# Substitutions in a nanobody against 7,8-dihydroneopterin aldolase

The target was 7,8-dihydroneopterin aldolase, an enzyme of folate biosynthesis. Its modelled binding site combined a helical surface with neighboring loops. All structures and outcomes here were computed predictions, with no experiment behind them.

Target sequence: MDTMTLNGMKFYGYHGVFAEENKLGQQFWVDLVLRMDLEKAAQSDDLNESINYAELHALTKKIVEGPPCKLIEALAGRIASSLLQTYTGIHELTVRVTKPNPPFDIHFDGVVVELRRKRDEHGQIVPV

Starting nanobody sequence: QVQLVESGGGMVQPGGSLRLSCAASGFTFSSYHMAWVRRAPGKGPEWVSTILWDSLLTYYADSVKGRFTISRDNAKNTLYLQMNSLKPEDTALYYCARNGGIYSLTSMYGLDYWGQGTQVTVSS

Computed backbone of the complex, before any changes:
């Protein structure tokens, strides 16, 4: 299935289990892979046959900069549910959330959570 | 059957305010994005504003941004448009519309059901 990918969206948010994270905030990176039918847009050159990536960015931004989650798993889940509920043209969505600089004395390059979600036959957002 | 019934239109002076309402029935209102569209005299329809099913985001045409506010009450199955600082160019028939949400939130292409409209006239 065709895909649209939004790479490296960077936001500032207050997600985390530590009080310092909730007070001071930090950067979060979001990547999206949308599985959708792009044939009509490819043929017509009509934006109405595709999803406007400015809209995808605005919705993602609203969620990441909105009420904080404790876990980036929950943040990724909230993004996935919101996008799939908002755009019925998305068949399957991969959401990747990166916390590049967690406030630990840990020698790694951050934490990444990747979730894959779809809509089932009843309209519920479920794992792939 | 889907029904959308607009109300609250009328005549106002420039700079005035109006609040439009749209009563929805025949579908699960809380599951759908909703929009306002207007048709000015002698012109084609123009998308005005969209609100997501859960009100998380609202969108506005540039011509109304900062003056109009879309809102919804899912418990009452009602969509609203608060129109402030009205101008003569806002004169139009205003329609409540349901957005199916396939691809576009900020155009008329996703709108599958429309009401009959309520007239707004801004005149001295």
């Amino acid at each position: 299935m065709d895909t649209m990918t939004l790479n490296g969206m960077k936001f500032y948010g207050y997600h985390g289990v530590f009080a310092e994270e909730n007070k001071l905030g930090q950067q979060f990176w979001v990547d999206l892979v949308l599985r959708m039918d792009l044939e009509k847009a490819a043929q017509s050159d009509d934006l109405n046959e595709s999803i406007n990536y400015a809209e995808l960015h605005a919705l993602t931004k609203k969620i990441v900069e909105g009420p904080p989650c404790k876990l980036i798993e929950a943040l990724a889940g909230r993004i996935a549910s919101s996008l799939l509920q908002t755009y019925t043209g998305i068949h399957e969505l991969t959401v990747r959330v990166t916390k590049p600089n967690p406030p630990f004395d840990i020698h790694f390059d951050g934490v990444v959570v990747e979730l894959r979600r779809k809509r089932d036959e009843h309209g519920q957002i479920v794992p792939v | 059957q889907v029904q959308l019934v607009e109300s609250g239109g009328g005549m106002v002076q420039p700079g005035g305010s109006l609040r439009l309402s749209c009563a929805a029935s025949g579908f699960t209102f809380s599951s759908y994005h909703m929009a306002w569209v207007r048709r000015a005299p002698g012109k084609g329809p123009e998308w005005v504003s969209t609100i997501l099913w859960d009100s998380l985001l609202t969108y506005y045409a540039d011509s109304v941004k900062g003056r109009f506010t879309i809102s919804r009450d899912n418990a009452k199955n009602t969509l609203y448009l608060q129109m402030n600082s009205l101008k003569p160019e806002d004169t139009a028939l205003y329609y409540c519309a349901r957005n199916g949400g396939i691809y576009s939130l900020t155009s008329m292409y996703g709108l599958d059901y429309w009401g009959q409209g309520t007239q707004v006239t801004v005149s001295s």

Residues are numbered sequentially along each chain, not by an antibody scheme. All three of the nanobody's binding loops, or CDRs, met the target in the starting model. CDR1 touched target T86, CDR2 lay against the helices around target L59, K62 and Q85, and CDR3 reached target E55 and the loops around N48 and T88.

Trial 1. W53A greatly reduced predicted binding relative to the starting design. The CDR2 tryptophan had rested against Q85 on a target helix, and with alanine the nanobody could not be placed reliably. A methyl group probably offered too little surface to replace the broad ring.

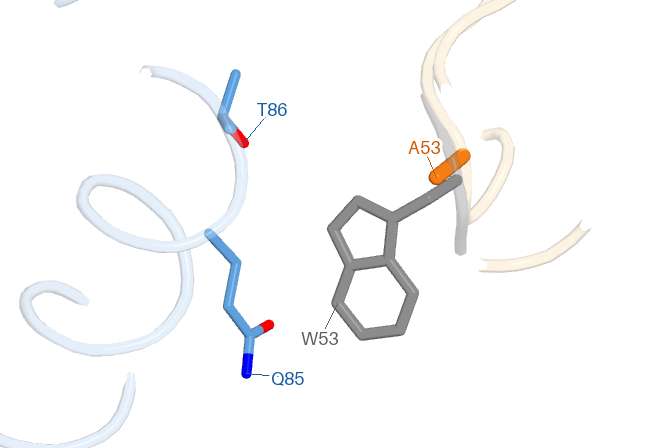
W53A near target Q85 and T86, with the old side chain in gray, the new one in orange and target residues in blue. Only one of the repeated predictions is pictured each time, with dashes for its possible hydrogen bonds; the text follows the consensus of the predictions, so the two can differ.

Trial 2. G101F, in CDR3, scored far below the starting design. The glycine had shared a backbone-to-backbone hydrogen bond with target T88, whereas phenylalanine gave no dependable model of the complex. Such a bond brings two chains close together, which may have left no room for a ring.

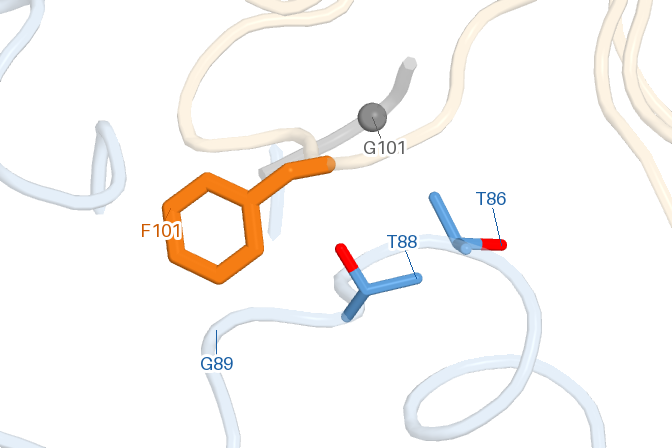
G101F beside target T86, T88 and G89.

Trial 3. W53T was expected to hurt binding severely. With threonine replacing the ring that lay on target Q85, no convincing binding arrangement emerged. Threonine can form hydrogen bonds, but like alanine it is short, suggesting that this position needed reach and surface area.

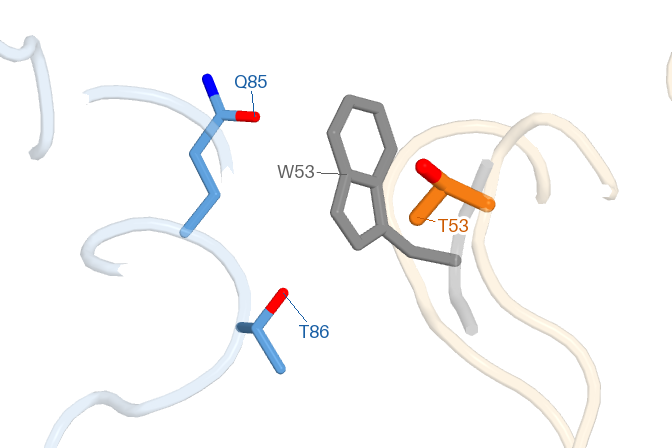
W53T with target Q85 and T86.

Trial 4. With H33Y, predicted affinity decreased sharply. The CDR1 histidine had leaned on target T86 and hydrogen-bonded to its backbone, while tyrosine left the nanobody's placement uncertain. The longer aromatic side chain was perhaps too large for this space.

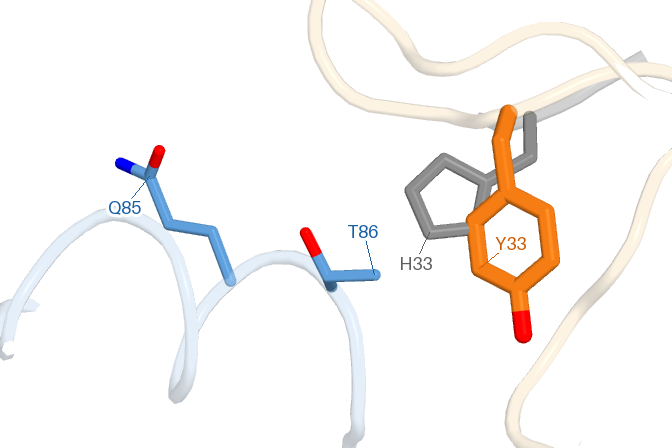
H33Y near target Q85 and T86.

Trial 5. S104R improved predicted binding and gave the best design so far. The CDR3 serine had only grazed target N48 and E55. Arginine hydrogen-bonded to the backbone of target L47 and S50 and lay against L47 and N52, while nanobody Y103 gained contact with target G89. Arginine's long side chain ends in several hydrogen-bond donors, which likely suited the carbonyl oxygens of this loop.

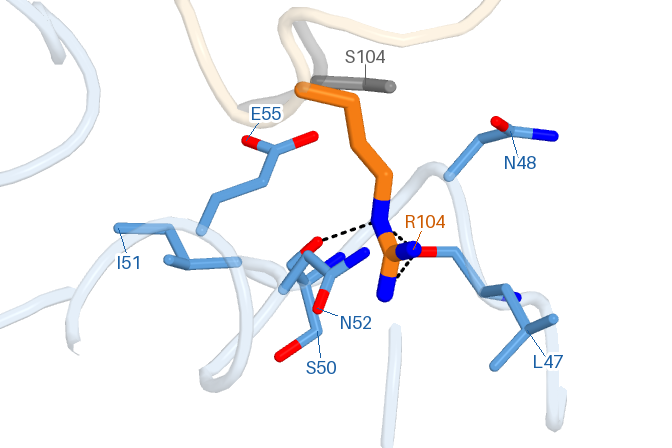
S104R among target L47, N48, S50, N52 and E55.

Trial 6. Y103E scored far below the best design so far. This CDR3 tyrosine had nestled among target M36, E49, S50, I51 and G89, and the glutamate variant had no reliably modelled complex. Losing a ring that bridged several loops could explain this, as could placing a negative charge near target E49.

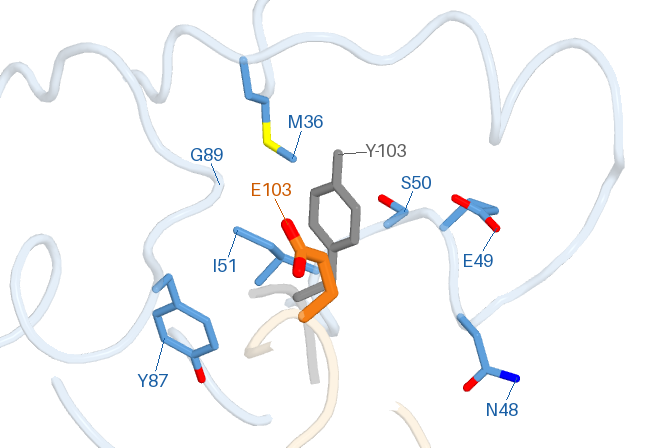
Y103E with target M36, E49, S50, I51 and G89.

Trial 7. R104F reduced predicted binding. Phenylalanine still lay against target L47 and N52, but it could not make arginine's hydrogen bonds to the backbone of L47 and S50. Filling the space was apparently only part of what arginine contributed.

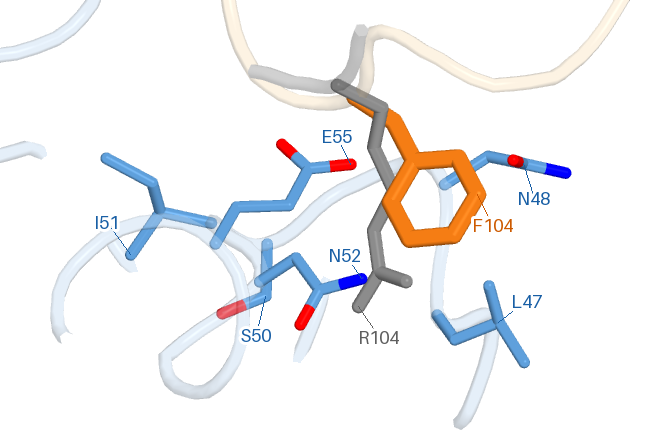
R104F beside target L47, S50 and N52.

Trial 8. G100L increased predicted affinity and joined S104R in the best design so far. The CDR3 glycine had made only faint contact with target T88, and leucine merely brushed T86 and T88. Meanwhile, nanobody W53 lost its packing against target Q85. These contacts did not explain the gain, although replacing a flexible glycine may have steadied the loop.

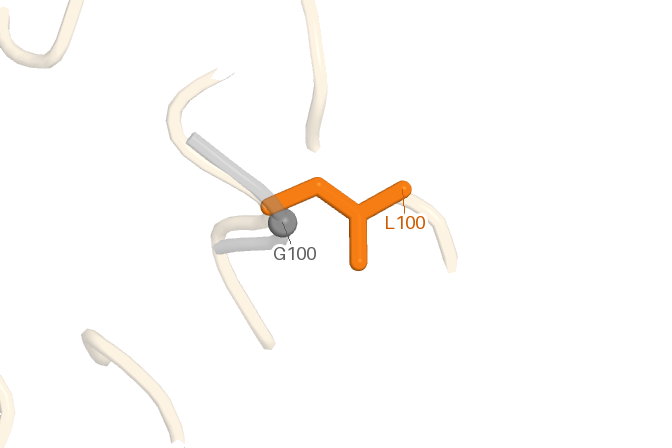
G100L, with no target residue close enough to be drawn.

Trial 9. R104S, which restored the starting serine with L100 now present, scored below the best design so far. Serine hydrogen-bonded to target E55, and nanobody Y103 gained a backbone-to-backbone bond with target N52. These seemingly did not make up for losing arginine's hold on target L47, S50 and N52.

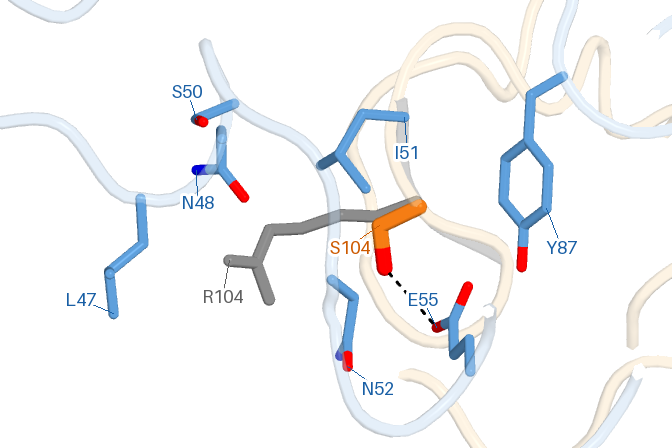
R104S among target L47, S50, N52 and E55.

Trial 10. Y109F left predicted binding essentially unchanged, and tyrosine was retained. Both rings rested on target N48 from this CDR3 position. Because phenylalanine lacks only tyrosine's hydroxyl, that group appeared to contribute little.

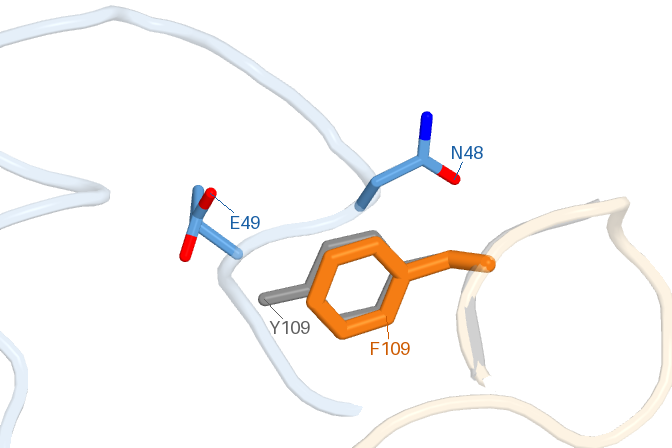
Y109F next to target N48 and E49.

Trial 11. H33A decreased predicted affinity. Histidine's packing and hydrogen bond with target T86 disappeared, and alanine made no lasting contact of its own. Nanobody L52 and W53 gained packing against target L59 and Q85, respectively. In CDR3, however, G101 lost its hydrogen bond to target T88, S107 its bond to target N48, and T106 its packing against target E55. The interface seemed to have shifted, with the losses outweighing the gains.

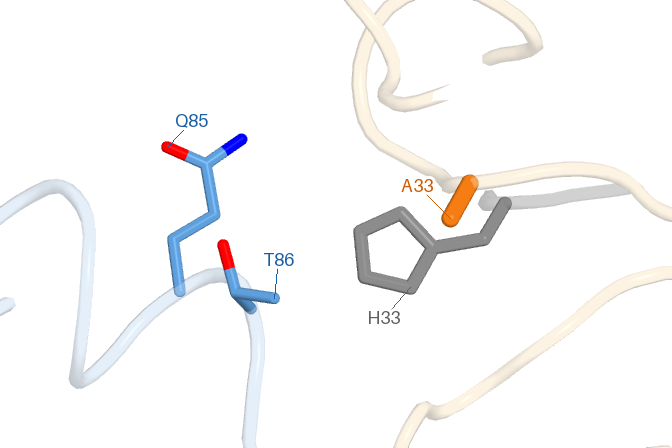
H33A near target Q85 and T86.

Trial 12. L56Q was expected to hurt binding. The CDR2 leucine had covered both L59 and K62 on a target helix, but glutamine kept only the contact with K62. A polar amide was probably a poorer partner for the nonpolar surface formed by the target's leucine and the hydrocarbon stem of its lysine.

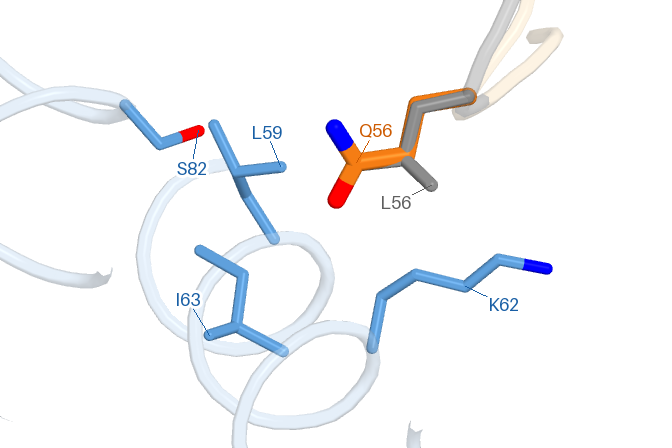
L56Q with target L59, K62, I63 and S82.

Trial 13. H33S scored above the best design so far and was carried forward with S104R + G100L. Serine gave up histidine's hydrogen bond and scarcely reached target T86. Nearby, the backbone of nanobody S31 gained a hydrogen bond to target Q85, and nanobody L52 settled against target L59 and T86. As with alanine, nanobody T106 lost its packing against target E55 and S107 its bond to target N48, but this time G101 kept its bond to target T88. A small polar residue may have let its neighbors approach more closely, though serine's own contacts did not explain its advantage over alanine.

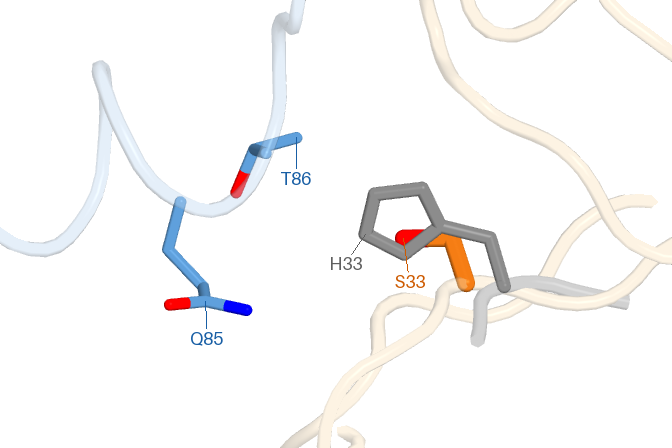
H33S beside target Q85 and T86.

Trial 14. With R104K, predicted binding was reduced. Lysine preserved the positive charge, the hydrogen bonds to the backbone of target L47 and S50, and the contact with target N52, but it no longer packed against L47. Taken with the phenylalanine and serine variants, this suggested that the loop favored arginine's combination of hydrogen bonding and broad contact.

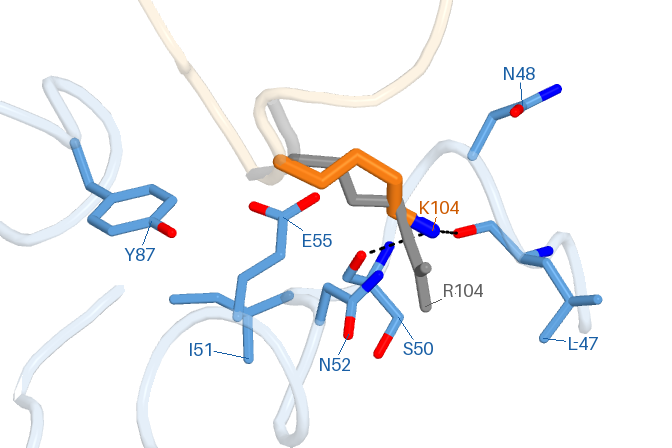
R104K among target L47, S50 and N52.

Trial 15. W53Y scored about level with the best design so far, so tryptophan stayed. By this stage tryptophan lay against target Q85 and T86 and hydrogen-bonded to T86. Tyrosine kept only the Q85 contact, while nanobody L56 gained packing against target I63. Another large aromatic ring thus seemed adequate where alanine and threonine had not been, although those two were tested in the starting design.

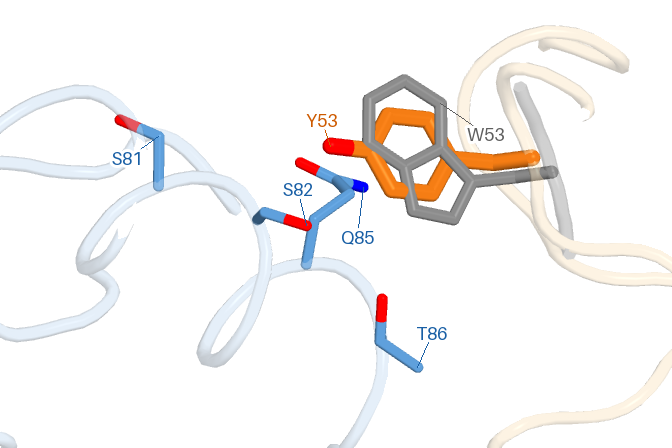
W53Y with target S81, S82, Q85 and T86.

The best design overall carried H33S + G100L + S104R. It scored far above the starting design, and its interface was predicted with confidence.

Final nanobody sequence: QVQLVESGGGMVQPGGSLRLSCAASGFTFSSYSMAWVRRAPGKGPEWVSTILWDSLLTYYADSVKGRFTISRDNAKNTLYLQMNSLKPEDTALYYCARNLGIYRLTSMYGLDYWGQGTQVTVSS

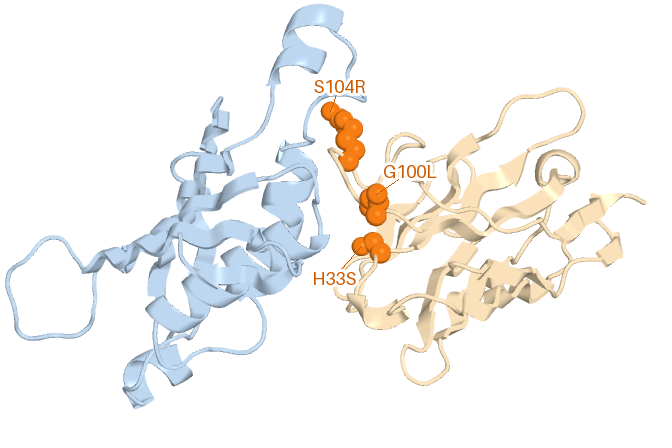
The whole final complex, with the target in pale blue, the nanobody in pale orange and the side chains that differ from the start as orange spheres.

Against this target, the predictions favored a CDR3 that hydrogen-bonded to the backbone of the target's loops. Nanobody residues 100 to 102 used their own backbone to bond with target T88 and G89, with leucine preferred over glycine at 100 and glycine over phenylalanine at 101. Tyrosine at 103 spanned target M36, E49 and S50, and arginine was the best residue tried at 104 for engaging target L47, S50 and N52. Either tyrosine or phenylalanine served at 109. Nanobody L105 and T106 contacted target E55 but were never varied.

On the helical surface, the predictions favored a large aromatic residue at nanobody position 53 against target Q85, a nonpolar leucine at 56 against target L59 and K62, and a small polar serine at 33. They argued most strongly against short side chains at 53, tyrosine at 33, phenylalanine at 101 and glutamate at 103. Alanine at 33, glutamine at 56 and each tested replacement of arginine at 104 carried smaller but clear predicted costs.